Interviewer: A tryptophan sits on a helix amid the binding site of our target, a bacterial DUF433 domain-containing protein. The binder is a nanobody, numbered sequentially rather than by an antibody scheme.

The target is: MDEQELIERYIDLETDRYPGGRADARLREYGVPVWALIGQLRALDGNVDELARDYELPREAVEAALGYYRCNKEYIDARLLLNSA

The starting nanobody is: QVQLVESGGGLVQSGDSLRLSCTASGRTSDIEIMGWYRQAPGKRRELVADIYRDGGIFYADSVKGRFTISRDNTKDTVYLQMNSLKPEDTAVYYCNAYLRFTGRAYWGKGTQVTVSS

Predicted structure:
Amino acid sequence: MDEQELIERYIDLETDRYPGGRADARLREYGVPVWALIGQLRALDGNVDELARDYELPREAVEAALGYYRCNKEYIDARLLLNSA
Amino acid sequence: QVQLVESGGGLVQSGDSLRLSCTASGRTSDIEIMGWYRQAPGKRRELVADIYRDGGIFYADSVKGRFTISRDNTKDTVYLQMNSLKPEDTAVYYCNAYLRFTGRAYWGKGTQVTVSS
Repeated sequence: MDEQELIERYIDLETDRYPGGRADARLREYGVPVWALIGQLRALDGNVDELARDYELPREAVEAALGYYRCNKEYIDARLLLNSA
Repeated sequence: QVQLVESGGGLVQSGDSLRLSCTASGRTSDIEIMGWYRQAPGKRRELVADIYRDGGIFYADSVKGRFTISRDNTKDTVYLQMNSLKPEDTAVYYCNAYLRFTGRAYWGKGTQVTVSS
């Protein structure tokens, strides 16, 4: 399954619903913010399997979040930077 | 290193209201988001509403207009006012927080809300 198909399946792309738009995108139904997953992935030294276990998510949902991050890197990085201020 | 304690669940009739409370303790200055998820029997845990450190609020479509989330920062407490309850709202409601630096999630033990017809 290609990256765009995963993103469309698992990421709520109607991001106008969230306070920060694209920067605050969530997993569809699961509700986990993409920025939170990326922050925790960094804390886990890139261990995707542990990340999926920590959030009790299917591996495909985590892969979709990673794909969304790659396509929206500037927005997610800015959110994480502001969290660190 | 954040603990979340919920209260306010119960058994009510359709059309009734309930108010849930969740108090955070520990390193509460690290919290970016606090809010509520729910899990009905046989279903996945789903986001209901949450509130960001800066005051931004999200509501799931299924509860918008009926539920109101609010926060008392002096007590590290969030509230969920649930009006016009329906049998479909029956679930265990969990308090949740995401930490600002790591994205780490914390969960309360949950409080049962049962709405009879």

How do they meet?

Designer: The structures and binding effects here are all computed predictions, not measurements. The binder's CDR1 loop rests on that tryptophan, target W35. CDR2 covers the target from R17 to R26, while CDR3 reaches target Q40, Y55 and N83. Framework arginines R44 and R45 pair with target E29 and E56. Each round is compared with the baseline, the best design so far.

Interviewer: Is the CDR2 replacement Y52T likely to hurt the interaction?

Designer: Yes, it is predicted to hurt, so the baseline stays. The tyrosine lies against target P19, D24 and R79 and hydrogen-bonds to R26. Threonine makes no lasting contact, probably because it is too short to reach them.

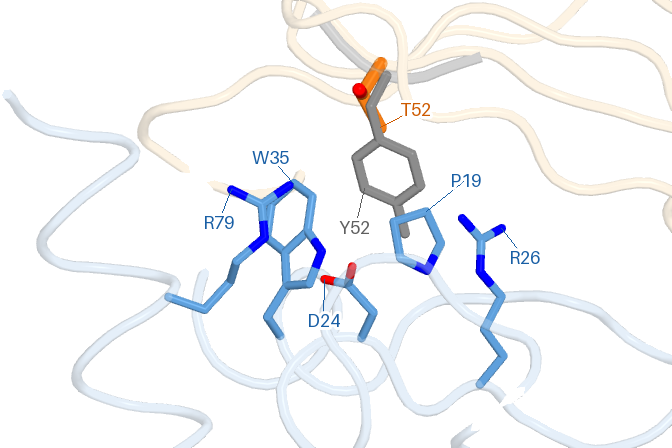
Y52T beside target P19, D24, R26 and R79, with the old side chain gray, the new one orange and target residues blue. Each close-up shows one of several predicted models, with close polar atoms joined by dashes; the description keeps to bonds found in a majority of the models.

Interviewer: Does I33V/F58L gain or lose affinity?

Designer: It loses predicted affinity and is dropped. In CDR1, valine still touches target W35. In CDR2, leucine keeps target Y18 but trades R17 for R26. Smaller side chains may cover these surfaces less well, though I can't separate their effects.

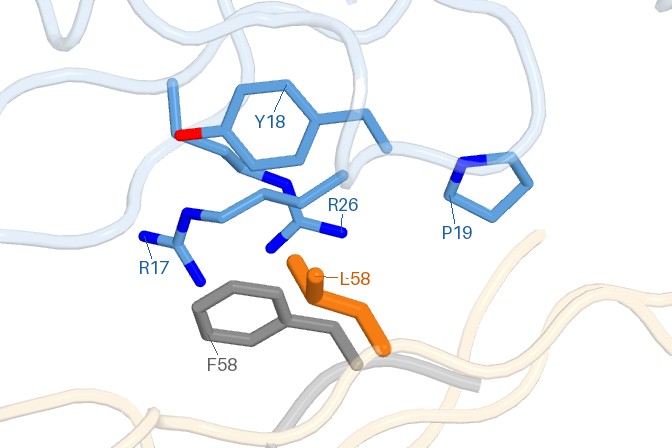
F58L with target R17, Y18, P19 and R26.

Interviewer: Which direction does binding move with D30S/A105P?

Designer: Upward in the prediction, making this the baseline. CDR1 position 30 has no stable contact either way, and the CDR3 proline rests on target Y55 as alanine did. The backbone hydrogen bond to target Q40 shifts from binder T102 to G103, and framework Y37 gains one to target Y30's backbone. Proline may steady the loop, but either replacement could be responsible.

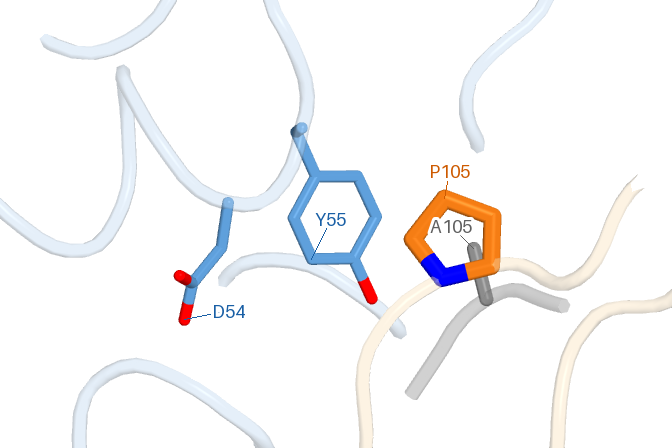
A105P beside target D54 and Y55.

Interviewer: Should G103S be considered a gain-of-binding variant?

Designer: No, it is predicted to lose binding, so glycine stays. Serine preserves the backbone hydrogen bonds to target Q40 and Y55, but elsewhere in CDR3, Y98 leaves target Y55 and F101 leaves target S84. Adding a side chain may distort the loop.

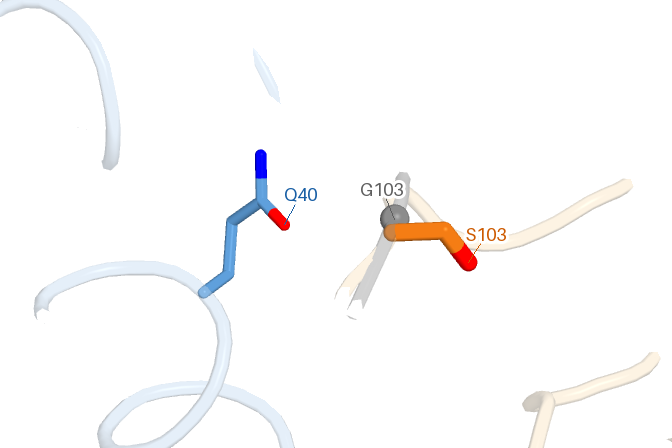
G103S next to target Q40.

Interviewer: Does F101W/T102S make the nanobody bind better?

Designer: Yes, modelled binding goes up, and both CDR3 replacements join the baseline. Tryptophan keeps the contact with target S84 and adds a hydrogen bond to target N83's backbone, which phenylalanine's ring cannot supply. Serine only grazes target A43, where threonine sat firmly. Neither replacement earns the credit alone.

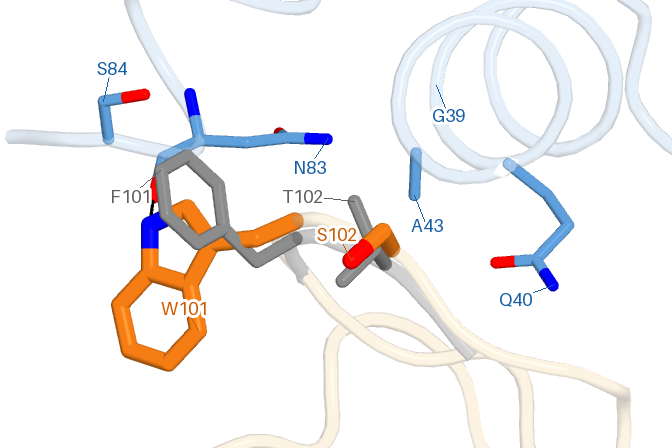
F101W/T102S with target G39, Q40, A43, N83 and S84.

Interviewer: Is F58Q/R104Y likely to weaken the interaction?

Designer: Yes, the predicted loss is large, and neither is kept. Glutamine retains target Y18 but loses R17, while binder Y52 lets go of target P19 and R26. The CDR3 tyrosine settles against target Q40 and D54, which arginine only brushed. Both rounds removing binder F58 fare worse, suggesting its ring matters, though each includes another replacement.

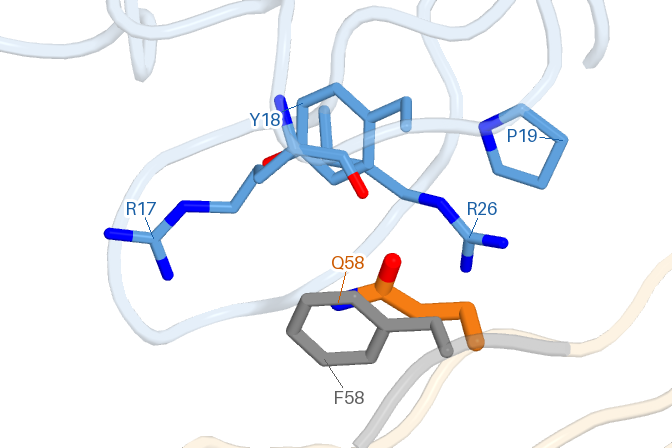
F58Q among target R17, Y18, P19 and R26.

Interviewer: Does W101V gain or lose affinity against the baseline?

Designer: It gains predicted affinity and becomes the baseline. Valine gives up the hydrogen bond to target N83 and only skims G39, Q40, L80 and S84. The contacts don't explain the gain, but that hydrogen bond appears dispensable.

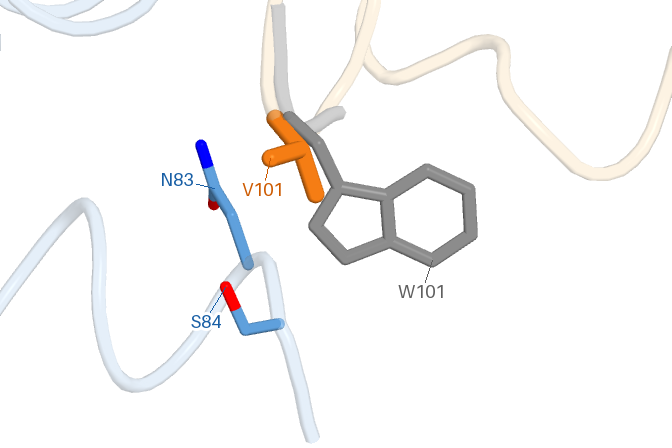
W101V near target N83 and S84.

Interviewer: Which way does binding go with I33E/R100N?

Designer: Downward, as computed, so the baseline holds. Glutamate stays on target W35, adds a hydrogen bond to it, and forms salt bridges with target R26 and R79. In CDR3, asparagine holds target N83 but loses arginine's bond to the A85 backbone. Burying a charge may cost more than the bridges return, or the shorter asparagine may be responsible.

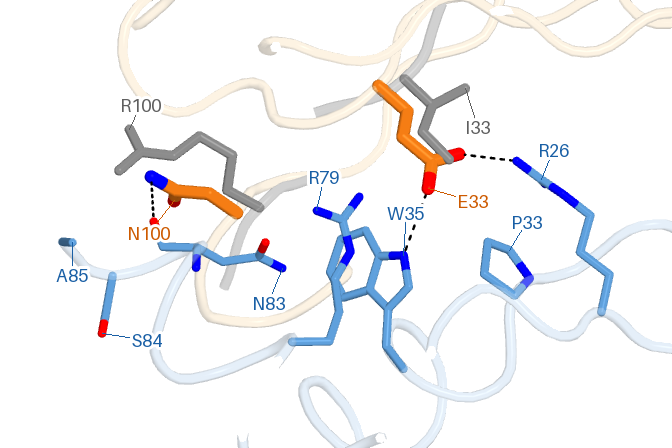
I33E/R100N with target R26, W35, R79, N83 and A85.

Interviewer: Does D50Q/R100Y count as a gain of binding?

Designer: No, predicted binding falls sharply, and the pair is dropped. In CDR2, neutral glutamine reduces the salt bridge with target R26 to a hydrogen bond. Tyrosine leans on target N83 and S84 but loses the hydrogen bonds to N83 and A85. Binder R45 also loses its bridge to target E56. Any of these polar losses could contribute.

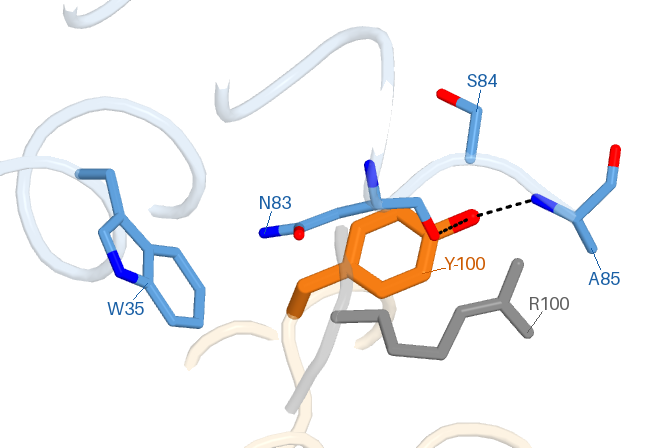
R100Y beside target W35, N83, S84 and A85.

Interviewer: Does I33V/V101Y improve binding?

Designer: No, it is expected to bind worse, leaving the baseline unchanged. Valine still meets target W35, and tyrosine presses on target S84, which position 101 previously just grazed. Binder Y52 switches its hydrogen bond from target R26 to W35. The contacts don't reveal which replacement is costly.

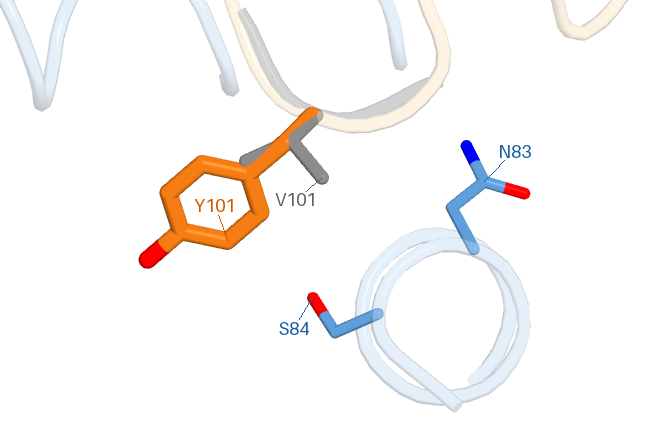
V101Y near target N83 and S84.

Interviewer: Would L99I/P105I hurt the interaction?

Designer: Yes, severely in the prediction, so neither carries forward. These CDR3 positions keep their contacts, 99 faintly with target W35 and 105 with target Y55. However, binder G103 loses its bond to target Q40, and binder R45 its bridge to target E56. Losing proline's constraint could reshape the loop, as could the branching near the backbone at 99.

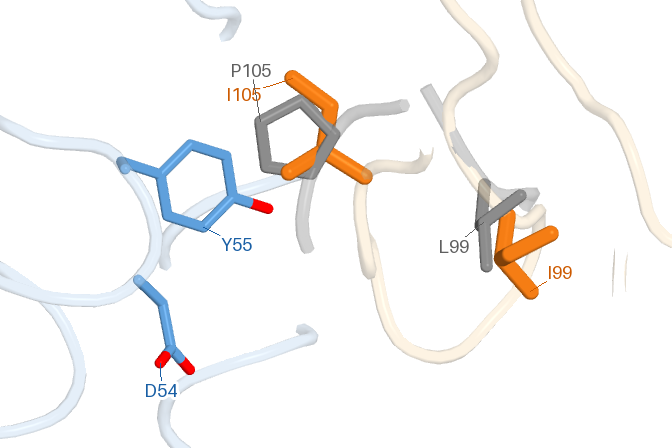
L99I/P105I with target D54 and Y55.

Interviewer: Does Y98F gain or lose affinity?

Designer: Neither; predicted affinity is about the same, and tyrosine stays. Both rings sit against target V32, P33 and Y55, so the hydroxyl seems to add little at this CDR3 position.

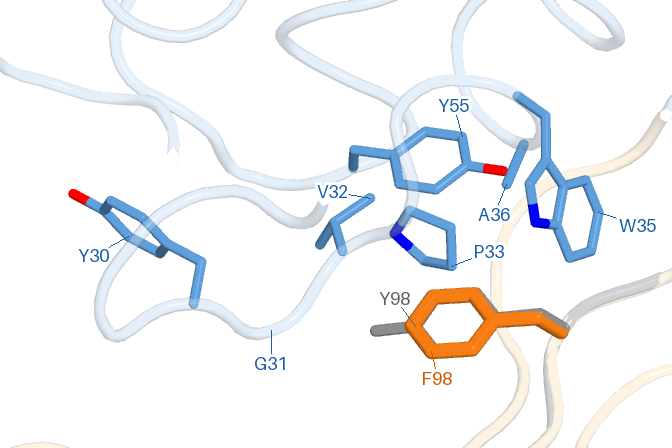
Y98F among target V32, P33 and Y55.

Interviewer: Where does binding move with G103D?

Designer: Downward in the prediction, so glycine remains. The backbone bonds to target Q40 and Y55 survive, but binder R100's backbone loses its bond to target N83. As with serine, binder Y37 loses its bond to target Y30. The loop probably prefers a shape that glycine adopts most easily.

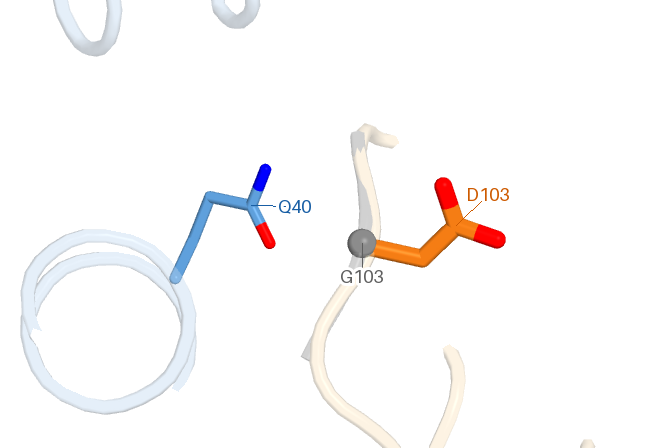
G103D next to target Q40.

Interviewer: Is D50E a gain-of-binding variant?

Designer: No, it is computed to be roughly neutral, and the baseline keeps aspartate. Either acid forms the salt bridge with target R26, suggesting that charge matters more than length here.

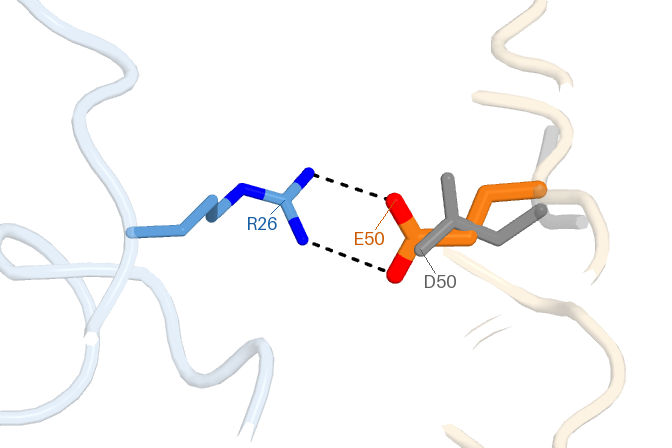
D50E beside target R26.

Interviewer: Does Y98L make it bind better?

Designer: No, modelled binding is far worse, so tyrosine stays. Leucine reaches target P33 and Y55 but misses V32, and binder Y37 loses its hydrogen bonds to the backbone of target Y30 and G31. Since phenylalanine is tolerated, the broad, flat ring is probably what counts.

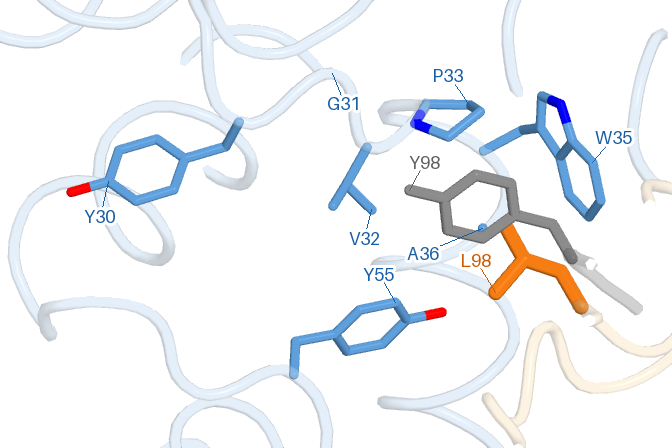
Y98L with target Y30, G31, V32, P33 and Y55.

Interviewer: Is I57L likely to hurt the interaction?

Designer: No, predicted binding stays about level, and isoleucine is retained. Either side chain at this CDR2 position only brushes target P19, so the swap probably has little to disturb.

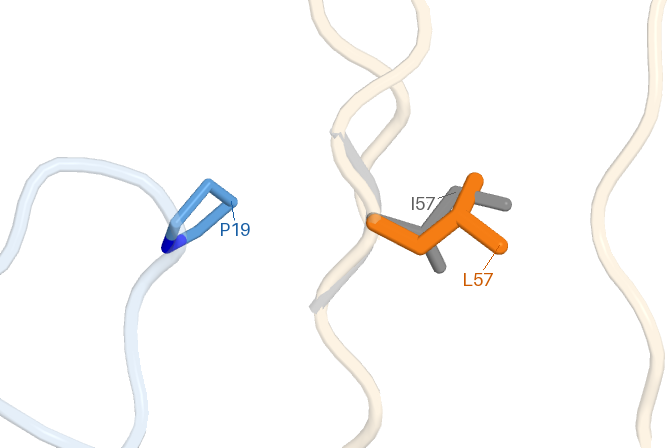
I57L near target P19.

Interviewer: Which design comes out best overall?

Designer: The one carrying D30S/F101V/T102S/A105P, which is predicted to bind far better than the start, with a confidently modelled interface.

Its sequence is: QVQLVESGGGLVQSGDSLRLSCTASGRTSSIEIMGWYRQAPGKRRELVADIYRDGGIFYADSVKGRFTISRDNTKDTVYLQMNSLKPEDTAVYYCNAYLRVSGRPYWGKGTQVTVSS

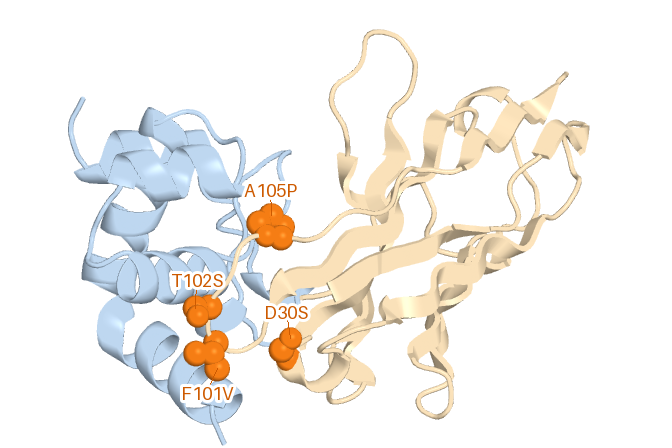
The whole final complex, with the target pale blue, the binder pale orange and side chains that differ from the start as orange spheres.

Interviewer: What does this target want from a binder?

Designer: The predictions favor aromatic rings at binder position 52, against target P19, D24 and R79, and at 98, against target V32, P33 and Y55. Paired replacements suggest, less firmly, keeping binder F58 on target R17 and Y18, and binder I33 on target W35.

Around these, they favor an acid at binder 50 for target R26 and arginine at 100 for the backbone of target N83 and A85, though neither is removed alone. The framework contacts from Y37, R44 and R45 persist in the best design, but those positions are never varied.

In CDR3, the favored combination is valine at 101, serine at 102, glycine at 103 and proline at 105, with only the valine and glycine supported by single replacements. The predictions argue against removing the rings at 52 and 98, adding a side chain at 103, or assuming that extra contacts make a better design.